The target is an anti-sigma factor antagonist from Nocardiaceae.

Target sequence: MTVTEPVADFIAHIADQEPPAHTTRYSLDSESYSADYAVLRASGELDMSARVDFVETLDRMATENAHVRVDLSEVSFMYSGVANAIIDNARINDGTVSVFAPTRPVRMILDVLGGGDLVVDQ

Starting nanobody sequence: QVQLVESGGSLVQPGGSLRLSCAASGRTSSVRTMGWFRQAPGKEREFVAAILWSDGSTNYADSAKGRFTLSRDNTKNTVYLQMNSLKPDDTAVYYCAAGFQRILSPEERYYKYWGQGTQVTVSS

Computed backbone of the complex, before any changes:
Amino acid sequence: MTVTEPVADFIAHIADQEPPAHTTRYSLDSESYSADYAVLRASGELDMSARVDFVETLDRMATENAHVRVDLSEVSFMYSGVANAIIDNARINDGTVSVFAPTRPVRMILDVLGGGDLVVDQ
Amino acid sequence: QVQLVESGGSLVQPGGSLRLSCAASGRTSSVRTMGWFRQAPGKEREFVAAILWSDGSTNYADSAKGRFTLSRDNTKNTVYLQMNSLKPDDTAVYYCAAGFQRILSPEERYYKYWGQGTQVTVSS
């Protein structure tokens, strides 16, 4: 969209200009550690827009691996829906999922939602 | 690594019975679900039944309900598919499958390890 119109059109364009509809502020990487053991590394802001991607990624990894470590050390923000997705998967597949959450804000969300027992120190 | 070996496939007359076995070996401690699928000539592989290792809960395809019974023997890491009232439409290669998730799913994506299959033929 080019803004080449008179000032009135420019004002209308400014009023219609919204931030990009979605700007991905997170990344998810899967990494094989050994046979049937994988790490899901997340970074950035796991907001509401990340939930579906996270659920699908974790579900696939838990299907393919006996053990999945969820590494949240580079996560700056975690929407409660993502935290619940981790906890829900872990409860279905008892003993499969562990979480590395060394930062206080991320750890507190997990604790409040009842997932503190999933957290490992390293 | 999990290895699955099916056995018990045979030729049987309509109305007959047959018991299939699937023995699991290797790193089986993380296997949570065992399933049976089958593939008839010219058709896609289809779900037959699944069982949870932990409590023996089962899920059966409509075509198997009432005729097939899936059970487990935890001491032998083996599951059994008892097939009764067999029909020509049951003719297929039967595959054992193992998955890591506690889910009795009909979808193949949930089963990481597969056996080589055992042939069941129902014919006069």

Every structure and binding effect described here is computed rather than measured.

## Design 1

Do L52I in CDR2 and Q101Y in CDR3 damage binding? They do: predicted binding suffers badly, and the nanobody cannot be placed reliably. Its Q101 hydrogen-bonds to the target's D59, T63 and N93, which a bulky tyrosine may fail to do. L52 has no steady contact to lose. The starting nanobody remains the template, the design that new mutations build on.

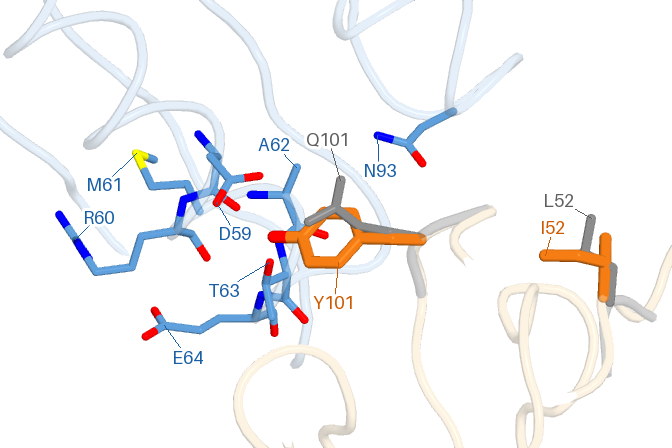
Q101Y and L52I overlaid on the template's pose, with old side chains gray, new ones orange, and target residues, including D59, T63 and N93, blue. In every panel, a dashed line is a polar contact in that particular model; the text follows the consensus of the predictions, so the two can differ.

## Design 2

Does the nanobody attach better with Q101R and Y110M, both in CDR3? Yes, it is predicted to. R101 gives up glutamine's hydrogen bonds but lies against the target's A62, T63 and I92, which may suit its long aliphatic stem. M110 settles against target T63, which tyrosine only grazed. Elsewhere, the binder's I103 gains contact with target I92, while its R32 loses a hydrogen bond to target T96. Neither mutation can be credited alone, and both enter the template.

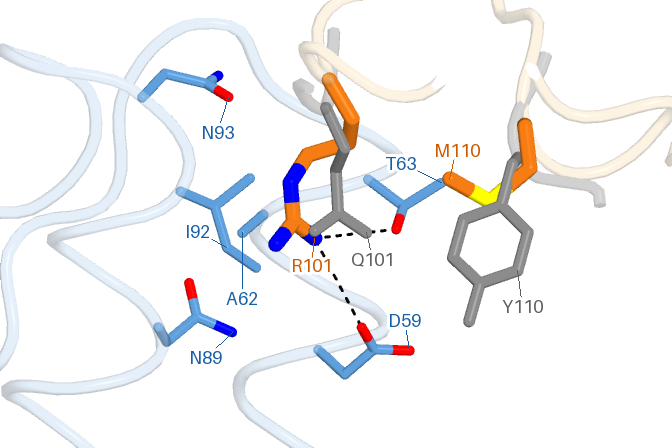
Q101R and Y110M beside target A62, T63 and I92.

## Design 3

Are F100T, R101M and K112Y, all in CDR3, a gain, a loss or neutral? A large predicted loss, with no dependable binding mode. In the template, F100 rests on the target's D36, E64, N65 and A66, and K112 forms a salt bridge with that same D36. The ring and two positive charges vanish together, so the cause is unresolved.

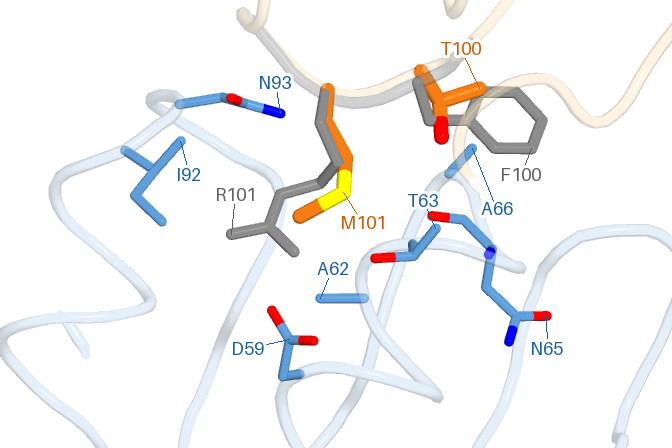
R101M and F100T on the template's pose, near target T63, A66 and I92.

## Design 4

Do F100V and R102N in CDR3 hurt binding? Yes, severely in the prediction, which yields no convincing complex. R102 hydrogen-bonds to target N93 through its own backbone, as asparagine could in principle. Valine's inability to cover phenylalanine's surface is therefore a plausible cause, though not an isolated one.

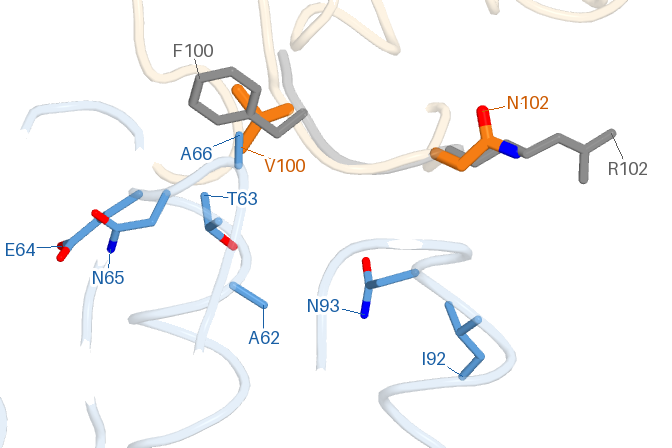
F100V and R102N with target N65, A66 and N93.

## Design 5

Is attachment better with S30D and R32H in CDR1, plus L52I? Yes, modelled attachment improves. D30 keeps serine's contact with target A66 and adds a hydrogen bond to target H67, a natural partner for a carboxylate. H32 trades arginine's bond to the target's D94 backbone for packing against N93, to which the binder's R101 now hydrogen-bonds.

I52 makes no steady contact, and its presence here suggests Q101Y was the trouble in design 1. All three mutations join the template.

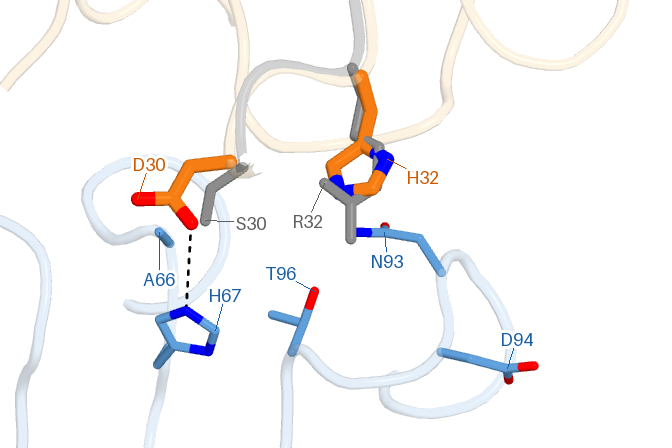
S30D and R32H beside target A66, H67, N93 and D94.

## Design 6

Where do R102N, M110F and K112L fall: gain, loss or neutral? They are a heavy predicted loss, leaving the pose uncertain. Leucine cannot reproduce K112's salt bridge to target D36 or its hydrogen bond to the target's E64 backbone. R102's bond to the backbone of target I92 is also at risk, whereas M110 has little contact to lose.

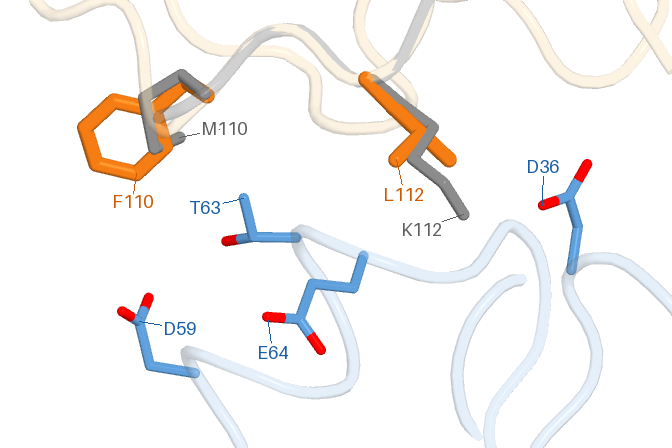
K112L and M110F on the template's pose, near target D36, T63 and E64.

## Design 7

Is binding harmed by D30S, F100R and the CDR3 mutation Y113F? It is: computed binding drops sharply, with no trustworthy placement. Serine removes the carboxylate facing target H67, arginine puts a charge where a ring was packed, and phenylalanine lacks the hydroxyl that probably links Y113 to target D36.

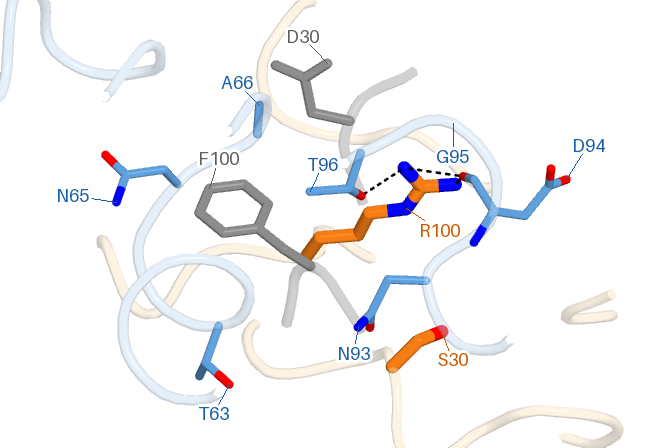
F100R and D30S with target N65, A66 and N93.

## Design 8

Does the nanobody hold on better with R27T in CDR1 and F100R and R109S in CDR3? No, it is predicted to hold far less well, and its position becomes unclear. R27 has no steady contact, so the likelier costs are losing F100's ring and R109's salt bridge to target D59.

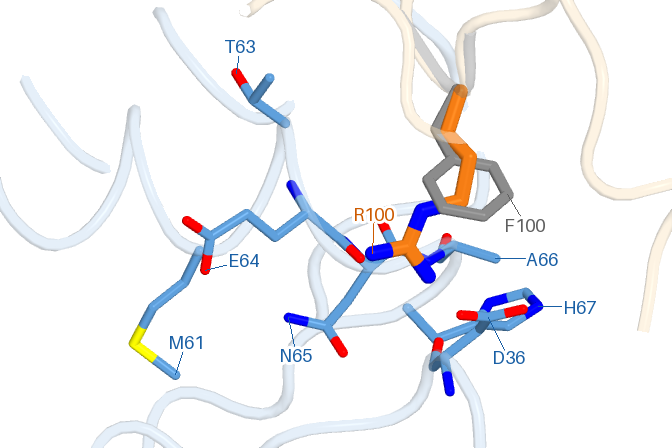
F100R on the template's pose, near target D36, E64, N65 and A66.

## Design 9

Do H32Q, F100L and R101H amount to a gain, a loss or neither? A large modelled loss, without a reliable complex. Leucine is hydrophobic but lacks phenylalanine's flat face. Histidine is probably too short to copy R101, which in this template hydrogen-bonds to the target's N89 and N93.

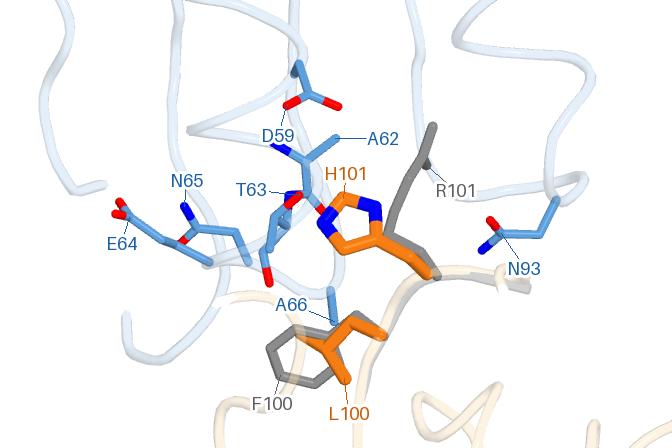
R101H and F100L on the template's pose, near target T63, A66 and N93.

## Design 10

Do H32G and F100H weaken binding? Yes, predicted binding is much weaker. H100 still touches the target's N65 and A66 but no longer D36 or E64, and G32 loses the contact with target N93. The binder's D30 also ends up near target D36, where like charges may repel. A smaller, polar ring looks a poor substitute for phenylalanine, though glycine may share the blame.

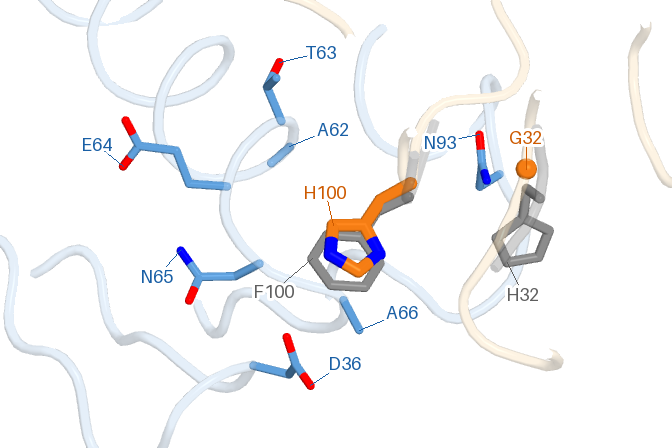
F100H and H32G beside target D36, N65, A66 and N93.

## Design 11

Do D30I, M110L and Y113K improve attachment? No, it is expected to be far poorer, and no clear pose emerges. Isoleucine's side chain cannot hydrogen-bond to target H67. Lysine could in principle pair with target D36, but it replaces a tyrosine that already both bonds to and leans on that residue.

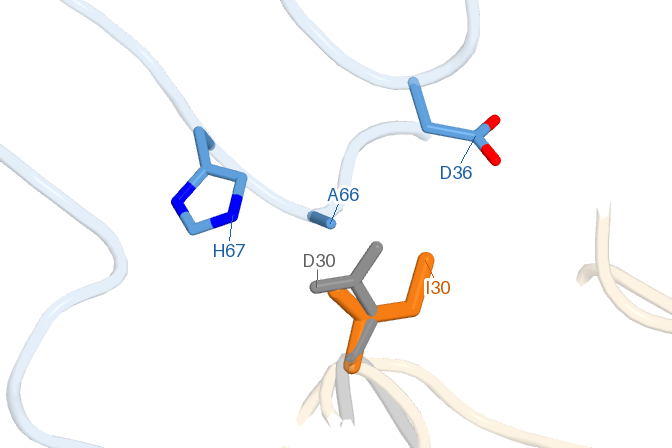
D30I on the template's pose, near target D36, A66 and H67.

## Design 12

Gain, loss or neutral for D30A, F100Y and Y113N? A steep predicted loss, with the binding geometry unresolved. Tyrosine adds only a hydroxyl at position 100, but its effect cannot be separated from shortening the side chains that meet the target's H67 and D36.

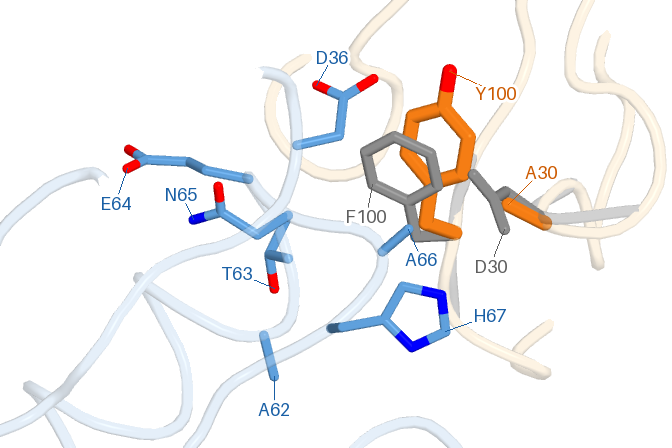
F100Y and D30A on the template's pose, near target D36, A66 and H67.

## Design 13

Does binding suffer with T33I in CDR1, M110F and K112L? It does, greatly, in a prediction that offers no firm placement. The binder's T33 has no steady contact and its M110 only brushes target T63. As in design 6, suspicion falls on losing K112's salt bridge, although M110F is present both times.

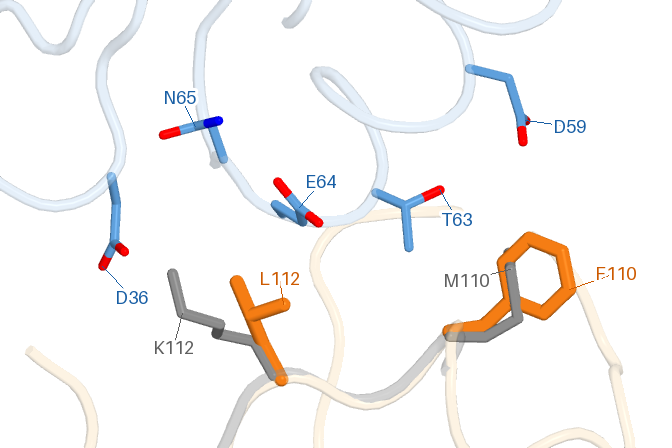
K112L and M110F on the template's pose, near target D36, T63 and E64.

## Design 14

Does the nanobody attach more tightly with D30S, H32R and R102K? No, it is modelled to attach less well. S30 loses the hydrogen bond to target H67, and R32 returns from target N93 to the D94 backbone. K102 keeps the charge and the contacts with target N93 but drops the bond to the I92 backbone, hinting that arginine offers more than charge here.

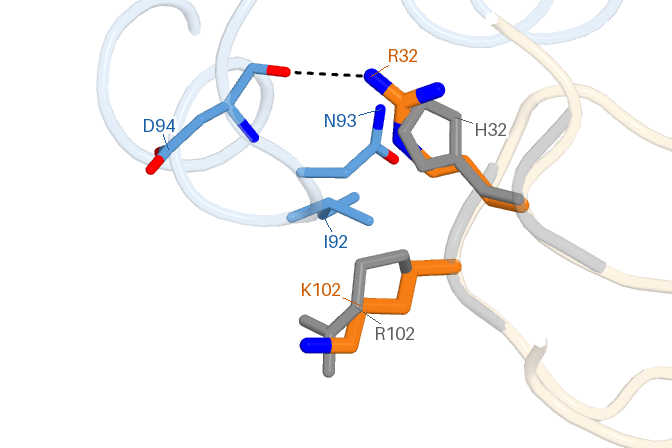
R102K and H32R beside target I92, N93 and D94.

## Design 15

Should R27Y with D30E count as a gain, a loss or neutral? A large computed loss. Position 27 has no steady contact before or after. E30 still touches target A66 but misses H67, and the binder's H32, R102 and Y113 lose contacts too. Aspartate's shorter reach may matter, though R27Y could act indirectly.

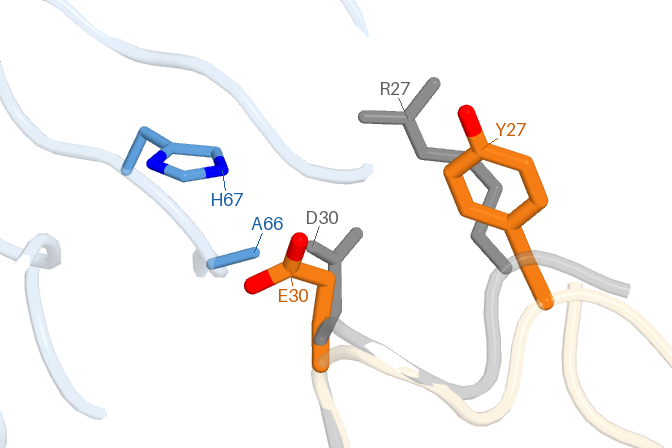
D30E and R27Y with target A66 and H67.

## Design 16

Do the CDR3 mutations I103R, M110L and Y113N impair binding? Yes, predicted binding falls a long way, with no credible pose. Arginine brings a charge to I103's hydrophobic contact with target I92, and asparagine may not reach target D36 as Y113 does.

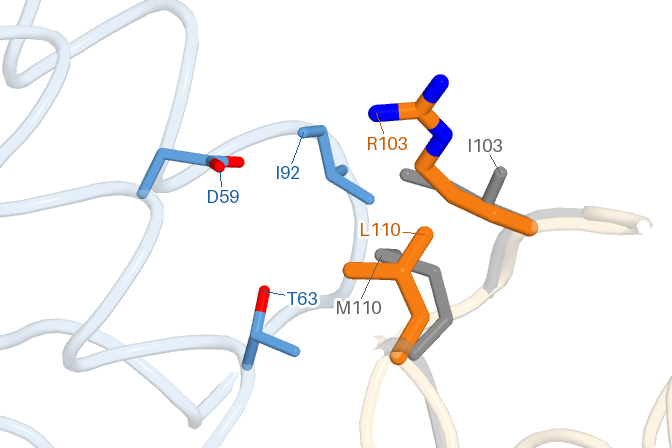
I103R and M110L on the template's pose, near target D59, T63 and I92.

## Design 17

Is attachment stronger with S57T in CDR2, F100V and R102N? No, it is predicted to be far weaker, and the arrangement is again uncertain. S57 has no steady contact, and changing it does not rescue the pair seen in design 4.

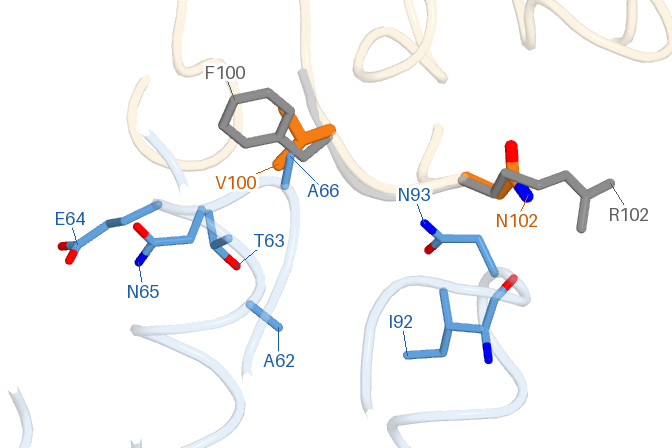
F100V and R102N on the template's pose, near target A66, I92 and N93.

## Design 18

Do D30Y, R109K and Y113H bring a gain, a loss or no change? A large predicted loss. Y30 lies against target A66 and H67 without aspartate's hydrogen bond. K109 stays positive yet loses the salt bridge to target D59, and H113 only skims target D36. The binder's F100 and K112 also lose hold of D36, and its R101 no longer bonds to target N93, suggesting that these contacts depend on one another.

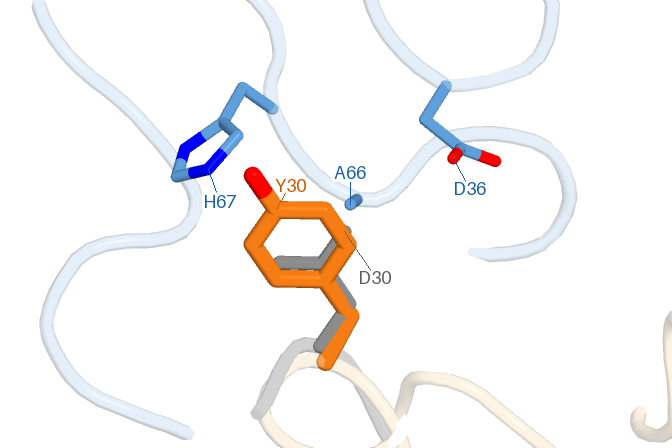
D30Y beside target D36, A66 and H67.

## What this target wants

The best overall is design 5, carrying S30D, R32H, L52I, Q101R and Y110M. It is predicted to bind far better than the starting nanobody, with a confidently modelled interface.

Final sequence: QVQLVESGGSLVQPGGSLRLSCAASGRTSDVHTMGWFRQAPGKEREFVAAIIWSDGSTNYADSAKGRFTLSRDNTKNTVYLQMNSLKPDDTAVYYCAAGFRRILSPEERMYKYWGQGTQVTVSS

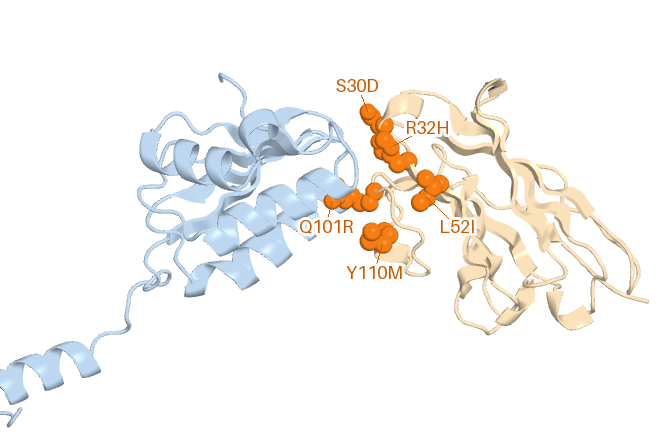
The final complex, with the target pale blue, the nanobody pale orange and the mutated side chains as orange spheres.

The predictions favor an interface carried by CDR3. They prefer phenylalanine at binder position 100, spread over the target's D36 and E64 to A66. Arginines at 101 and 102 supply packing and hydrogen bonds around target N89, I92 and N93, beside a hydrophobic I103. The target's acidic residues are met by well-placed partners: R109 for D59, and K112 and Y113 for D36. In CDR1, the favored pair is a short aspartate at 30, facing target H67, and histidine at 32, against target N93.

The predictions argue against replacing F100, R109, K112 or Y113, since every design that does so fares far worse. Even conservative swaps such as D30E, R102K and R109K come with lost polar contacts, so matching the charge alone appears insufficient. Because the mutations always come in groups, these preferences for single positions remain inferences.